# Changes to a minibinder against a Lachnospiraceae rhamnosyltransferase

The target was N-acetylglucosaminyl-diphospho-decaprenol L-rhamnosyltransferase from Lachnospiraceae.

Target sequence: MLLLNNDMKIITREWMEELLMYAQRPDVAAVGGKLYYADNSIQHAGIVIGLGAHRAAGHTHYKDDKMHLGYMGRLCYAQDVTAVTGACLLVERKQYEEVGGLDETFSVAFNDVDFCLKLRKAGYLNVFTPFCELFHYESKTRGMEEGEKLRRFQNEVALFQKKWRAELEAGDPYFNPNFSLDYSDYTIK

Starting binder: SNQIMVDIAELLAALRDGEELPDEVLAHFFEFYKNNEDVDDDPTLDDPDDRERLREFLRDMFGPL

This is the structural model for those sequences.
């Protein structure tokens, strides 16, 4: 099973093989690559729960330069992460079905993070690999309905926080509690 | 919206057998194809040549798997 946005441009020709090498492992479920904005800034390099102003979920190294190696070189190797974005996510069909797929109460945001958390609760690892690279071009019209879209987003934040309260209180298992949740670049508190 | 979920094994089987893909699958991958290939004209799914180029693109991308 592949989740894929249509506004993507492949950088790595073997991008599917790079995802599959981890997704084929019986202990690995969701696998995602590294996504860039058109300006060569990082959009996605794994997701940390609790990161960001809303304390729900956020992308690591968000808007850092494409050539950034990551905190302690984290963007130079594949690693376990709590979640990966549904913009590019490979998972086995059996694992998708085992956890009941996507929760339809998350229609705009957090359906991918919720899905990855269900996979973790089932005992699977989720993997981010920097060796699978794509551009992700966002639609300009997505921000035009700020009032209604913001309210939907805020409702989904509240639903996510209620559903995953225990996990959020425990903290992201791949994010040292000495790092600030206000910054995506591993700034120390 | 901009995201699709697809079973790659089913997609590859449909491509090998010459089966027609669902309209939503074609539409999503047609946008993906336009972003990943240099197209000179305004391509459309109504054009049989553009549909065949899309099918070739999908075979090249997923076929080695």
């Amino acid at each position: 099973m592949l989740l894929l946005n249509n506004d993507m441009k492949i950088i790595t020709r073997e991008w599917m093989e790079e995802l599959l090498m981890y997704a084929q492992r019986p202990d690995v479920a969701a696998v995602g690559g590294k996504l860039y904005y058109a300006d060569n800034s990082i959009q996605h390099a794994g997701i940390v729960i609790g990161l960001g102003a809303h304390r729900a979920a956020g992308h690591t190294h968000y808007k850092d330069d494409k050539m950034h190696l990551g905190y302690m070189g984290r963007l130079c190797y594949a690693q376990d992460v709590t979640a990966v974005t549904g913009a590019c996510l490979l998972v086995e069909r059996k694992q998708y079905e085992e956890v009941g797929g996507l929760d339809e109460t998350f229609s705009v945001a957090f359906n991918d993070v919720d899905f990855c958390l269900k996979l973790r609760k089932a005992g699977y690892l989720n993997v981010f690999t920097p060796f699978c690279e794509l551009f992700h071009y966002e639609s300009k019209t997505r921000g035009m309905e700020e009032g209604e879209k913001l309210r939907r987003f805020q409702n989904e934040v509240a639903l996510f926080q209620k559903k995953w309260r225990a996990e959020l209180e425990a903290g992201d298992p791949y994010f040292n509690p000495n790092f600030s949740l206000d910054y995506s670049d591993y700034t120390i508190k | 919206s901009n995201q699709i979920m697809v079973d790659i094994a089913e997609l590859l089987a449909a491509l090998r057998d010459g089966e027609e893909l669902p309209d939503e699958v074609l539409a999503h991958f047609f946008e993906f194809y336009k972003n990943n290939e240099d197209v000179d004209d305004d391509p459309t799914l109504d054009d049989p040549d553009d549909r065949e180029r899309l099918r070739e693109f999908l075979r090249d991308m997923f076929g080695p798997l």

All structures and binding outcomes here were computed predictions, and none was measured in an experiment.

## Q3N

Q3, in the binder's strand, packed on target L3 and G86 and hydrogen-bonded to target N5 and the G86 backbone. Shortening it to asparagine was predicted to leave the stability of the complex about the same, so the starting design remained the parent. N3 kept the hydrogen bonds but gave up the packing, while binder L65 picked up target L20. The amide common to both side chains probably supplied most of what this position offered.

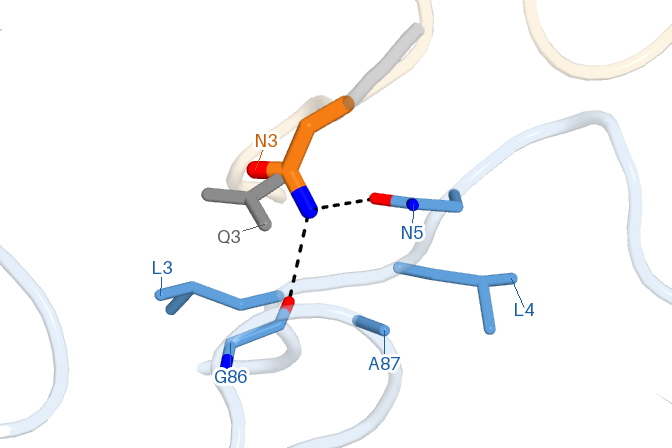
Q3N beside target L3, N5 and G86, with the old side chain in gray, the new one in orange and target residues in blue. Each close-up shows one of several predicted models, with close polar atoms joined by dashes; the text goes by what most predictions agree on, which may be fewer bonds.

## N2S and M61Y

Binder N2, just ahead of the strand, packed on target N6 and paired with it backbone to backbone. M61, in the third helix, rested on target W15. Together the changes were computed to be unfavorable, and neither was kept.

S2 held the backbone pairing and added hydrogen bonds to target N6, and binder S1 reached target D7. Y61 lay on target I10 instead of W15, which binder F62 now touched. Binder F32 lost its packing on target N6. The bulky tyrosine may have fitted poorly beside W15, but its effect could not be separated from the serine's.

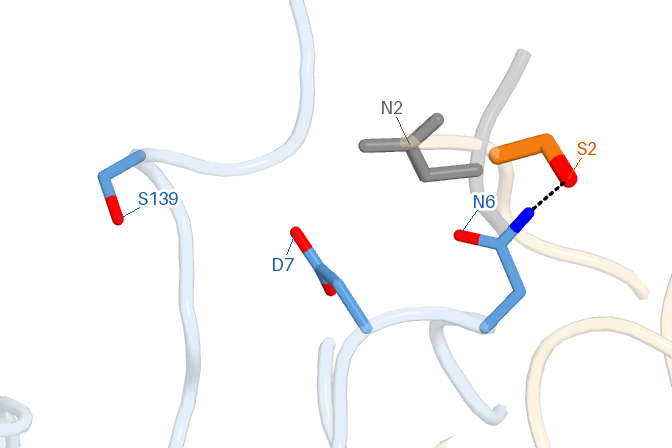
N2S with target N6, D7 and S139.

## Q3N and I4M

This mutant altered neighboring strand residues: binder Q3, which touched target L3, N5 and G86, and binder I4, whose backbone paired with target L4. The pair was computed to be neutral and was not carried forward.

N3 hydrogen-bonded as the glutamine had and packed on target L3 and N5. M4 preserved the pairing with L4. Nearby, binder M5 gained contact with target L2, and binder F32 formed a backbone hydrogen bond with target N6. Since position 4 bound through its main chain, exchanging one hydrophobic side chain for another probably mattered little.

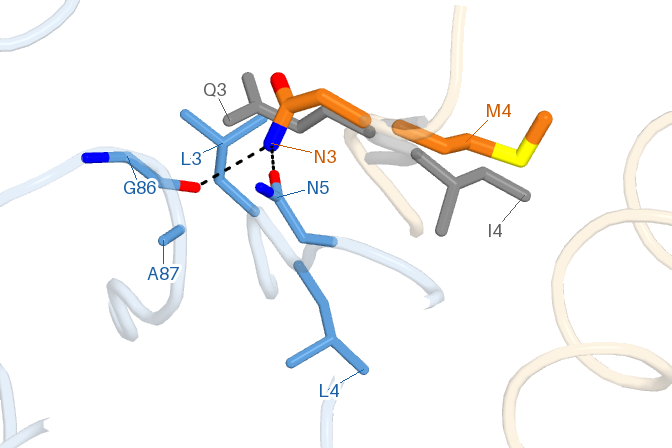
Q3N and I4M with target L3, L4, N5 and G86.

## N2T and Q3N

In the parent, binder N2 lay against target N6 and paired with its backbone, and binder Q3 contacted target L3, N5 and G86. Predicted stability hardly moved with both changes in place, and the parent was retained.

T2 kept the backbone pairing and made further hydrogen bonds to target N6, binder S1 met target D7, and N3 again bonded to target N5 and G86. The added polar contacts brought no evident gain, perhaps because hydrogen bonds at a chain end must compete with water.

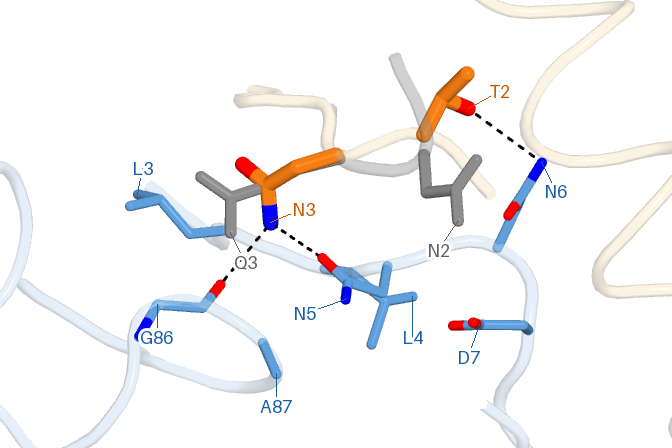
N2T and Q3N with target L3, N5, N6, D7 and G86.

## N35L and M61Q

N35, in the binder's second helix, hydrogen-bonded to the backbone of target N6, while M61 in the third helix packed on target W15. This mutant was predicted to stabilize the complex and became the parent.

L35 traded the hydrogen bond for packing across target D7, M8, K9 and Y137. Q61 packed on target I10 and hydrogen-bonded to W15. The binder's tail also made new contacts, with F62 on target W15, P64 on E17 and L65 on L20, although binder F32 lost its packing on target N6. Leucine plausibly covered nonpolar surface that asparagine had left open, and glutamine could offer a partner to the tryptophan's ring NH. Because the changes came together, neither could be credited alone.

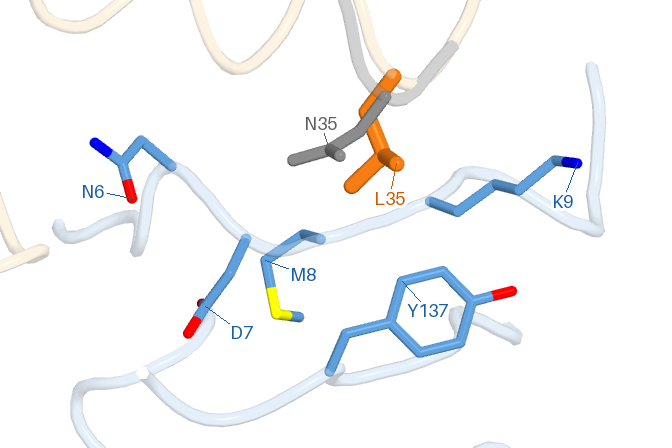
N35L with target D7, M8, K9 and Y137.

## Q3T and N36Y

Binder Q3 now packed on and hydrogen-bonded to target N5 and G86. N36, in the second helix, bonded to the backbone of target M8 and I10 and packed on K9 and I10. The two changes were predicted to destabilize the complex and were dropped.

T3 touched target L3 and still bonded to N5, but fell short of G86. Y36 retained only packing on target I10. Binder N2 gained a hydrogen bond to target N6 and lost one to D7. An asparagine amide can both donate to and accept from a stretch of backbone, which tyrosine's ring would struggle to mimic. That loss was a plausible cause, though the missing G86 bond may also have contributed.

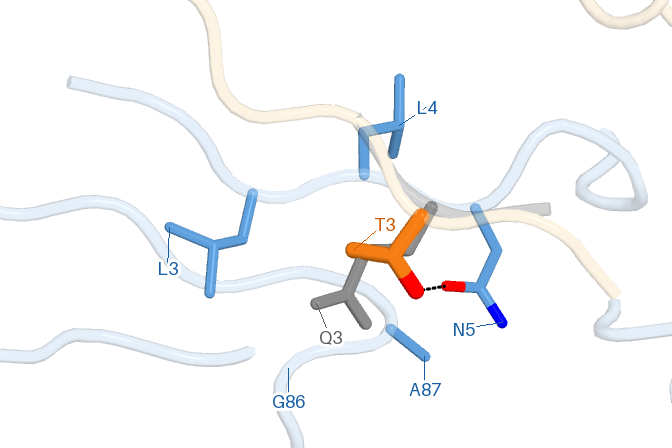
Q3T with target L3, N5 and G86.

## V39I

V39 sat in the loop after the binder's second helix and had no lasting contact with the target. Isoleucine there was computed to be neither favorable nor unfavorable, and the parent stood. I39 also stayed clear of the target, so its extra carbon presumably had nothing to add to the interface.

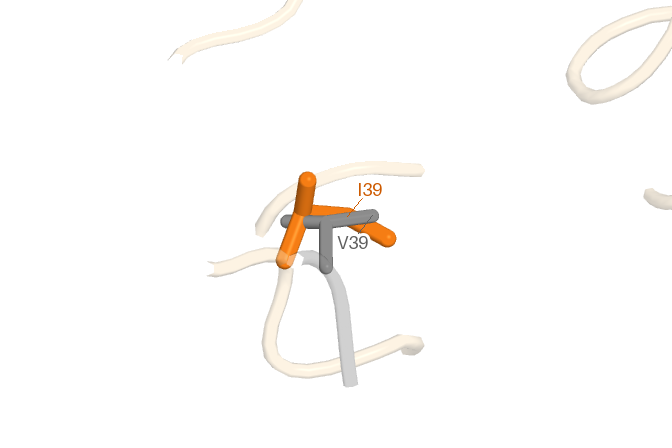
V39I, with no target residue near enough to be drawn.

## N2T

In this parent, binder N2 packed on target N5, paired with the N6 backbone and hydrogen-bonded to D7. Threonine alone made no appreciable difference to the predicted stability and was not kept. T2 preserved the pairing and concentrated its hydrogen bonds on target N6, while binder S1 took over the contact with target D7. One set of polar contacts seemed to have replaced another of similar worth.

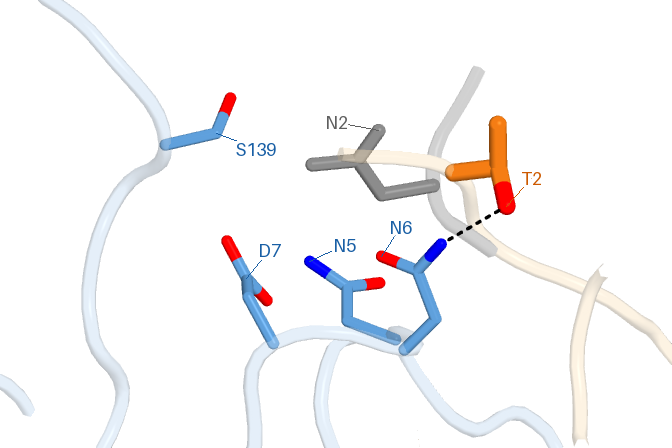
N2T with target N5, N6 and D7.

## M5V

M5 extended from the binder's strand onto target M1, L3 and Y96. The valine mutant was predicted to be about as stable as the parent, which stayed in place. V5 lost target M1 but still packed on L3 and Y96. Valine suits a strand, and it was apparently large enough to cover the important part of this hydrophobic patch.

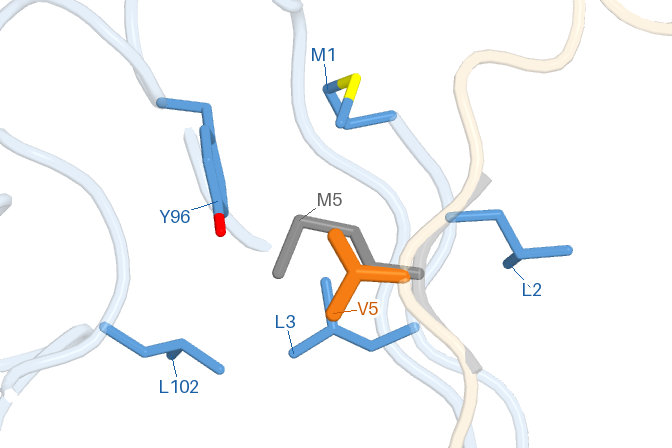
M5V with target M1, L3 and Y96.

## E10W

E10, in the binder's first helix, formed a salt bridge with target R93. The change to tryptophan was computed to be neutral and was not adopted. W10 found no consistent partner on the target. The lost bridge thus seemed to be worth little, possibly because binder D7 could pair with the same arginine.

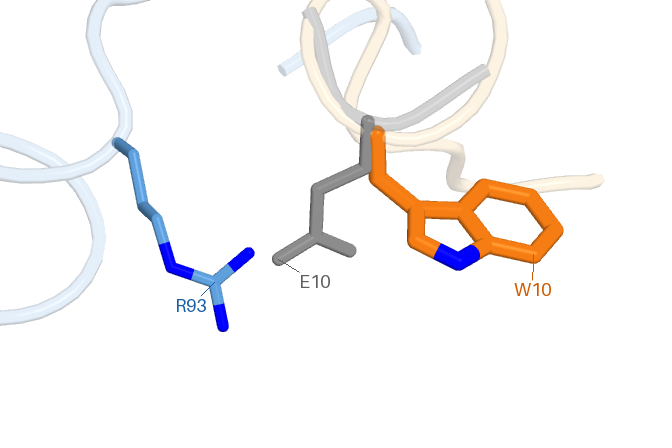
E10W with target R93.

## L12S

Binder L12, also in the first helix, made no sustained contact with the target. Replacing it with serine was computed to be favorable, and this mutant became the parent.

S12 did not engage the target either, but contacts shifted elsewhere. Binder V6 packed on target L2, binder I8 reached target M16, and binder D38 formed a salt bridge with target K9. Meanwhile binder Q3 lost its hydrogen bond to target N5, binder M5 left target M1, and binder P64 left target E17. The smaller side chain may have let the helix settle differently, but no direct contact explained the gain.

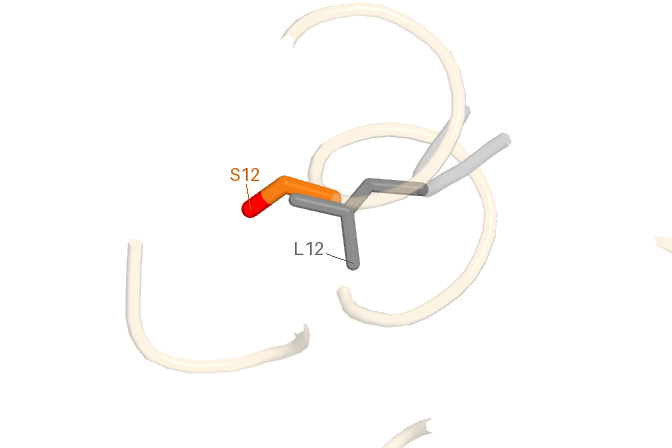
L12S, with no target residue close enough to appear.

## A9F

A9 was another residue of the binder's first helix without a regular partner on the target. Phenylalanine left the predicted stability essentially unchanged, and the parent was kept. F9 only grazed target L20, and binder V6 lost its packing on target L2. The ring probably buried too little surface to help.

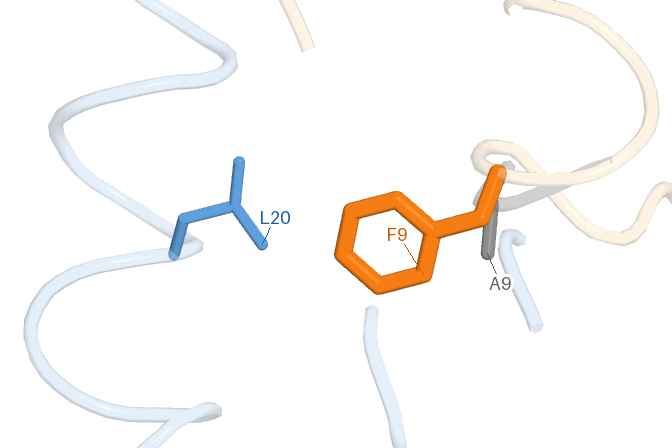
A9F with target L20.

## G18D

G18 lay in the loop after the binder's first helix, out of steady contact with the target. Aspartate was predicted neither to stabilize nor to destabilize the complex and was not carried forward. D18 likewise made no lasting contact, so the new charge seemed to have no partner on the target.

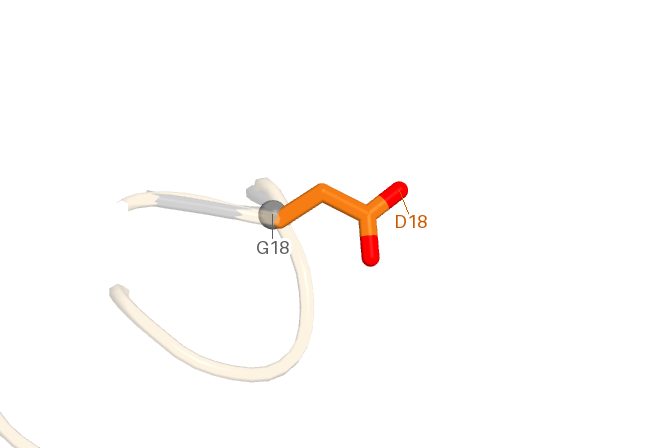
G18D, with no target residue within drawing distance.

## Q61Y and F62I

Both changes fell in the binder's third helix. Q61 packed on target I10 and hydrogen-bonded to W15, and F62 lay against target L2, W15 and M16. This mutant was predicted to destabilize the complex severely and was discarded.

Y61 kept target I10 but lost the bond to W15. I62 merely brushed W15 and reached neither L2 nor M16. Binder V6 also came off target L2, although binder Q3 and M5 regained target N5 and M1, respectively. Isoleucine likely could not fill the hydrophobic space that the phenyl ring had occupied. Tyrosine at 61 had also appeared in an earlier unfavorable pair, however, so it may have shared responsibility.

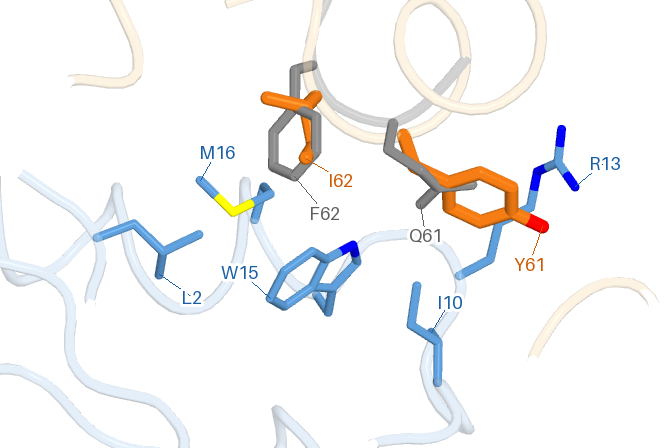
Q61Y and F62I with target L2, I10, W15 and M16.

## M5F and L35E

Binder M5, in the strand, packed on target L3, Y96 and L102. Binder L35, in the second helix, covered target D7, M8, K9 and Y137. The combination was computed to be unfavorable, and the parent was retained.

F5 stayed on target L3 and Y96 and exchanged L102 for M1. E35 touched only target D7. Binder V6 lost target L2, and the salt bridge between binder D38 and target K9 disappeared. Glutamate gave up most of the leucine's packing and set a negative charge beside an aspartate, making it the likelier cause, though it was not tested alone.

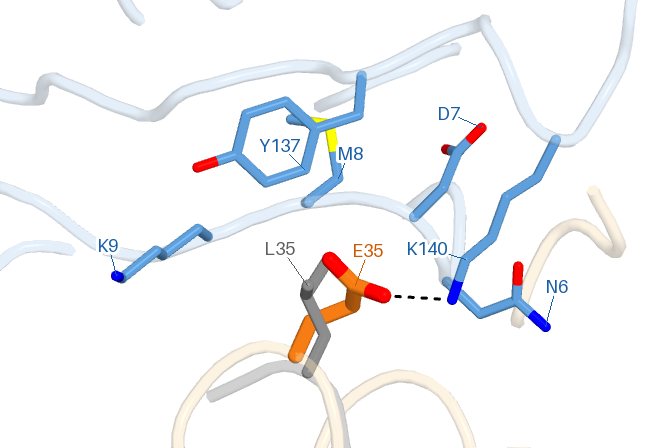
L35E with target D7, M8, K9 and Y137.

## The design with L12S, N35L and M61Q

The best design overall carried these three changes. It was predicted to form a more stable complex than the starting binder, and its interface was modelled with confidence.

Final sequence: SNQIMVDIAELSAALRDGEELPDEVLAHFFEFYKLNEDVDDDPTLDDPDDRERLREFLRDQFGPL

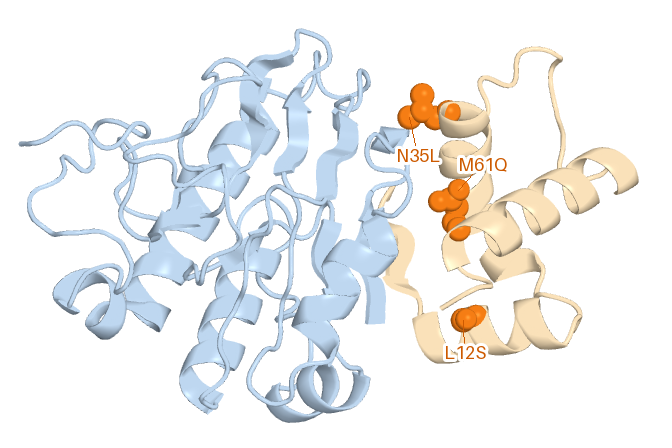
The whole final complex, with the target in pale blue, the binder in pale orange and the side chains that differ from the start as orange spheres.

## What the predictions favored against this target

The predictions favored a binder that paired its backbone at positions 2, 4 and 6 with target N6, L4 and L2. Side chains along this stretch had some freedom: asparagine or threonine at 2, an amide at 3 to reach target G86, and methionine or valine at 5 against target L3 and Y96.

Hydrophobic side chains carried much of the remaining interface. Binder F32, which was never varied, covered target L4, M8, I10 and W15, and binder F62 met target L2, W15 and M16, with binder I8 and L65 also on M16. The favored design had leucine at 35 against target M8, K9 and Y137, asparagine at 36 for the backbone of target M8 and I10, and glutamine at 61 for target W15. Serine was preferred to leucine at 12, apparently for an indirect reason.

Changes at 9, 18 and 39 offered no predicted gain, and the salt bridge from position 10 was dispensable. The predictions argued for avoiding tyrosine at 36 or 61, glutamate at 35 and isoleucine at 62, with the caution that each was seen only alongside another change.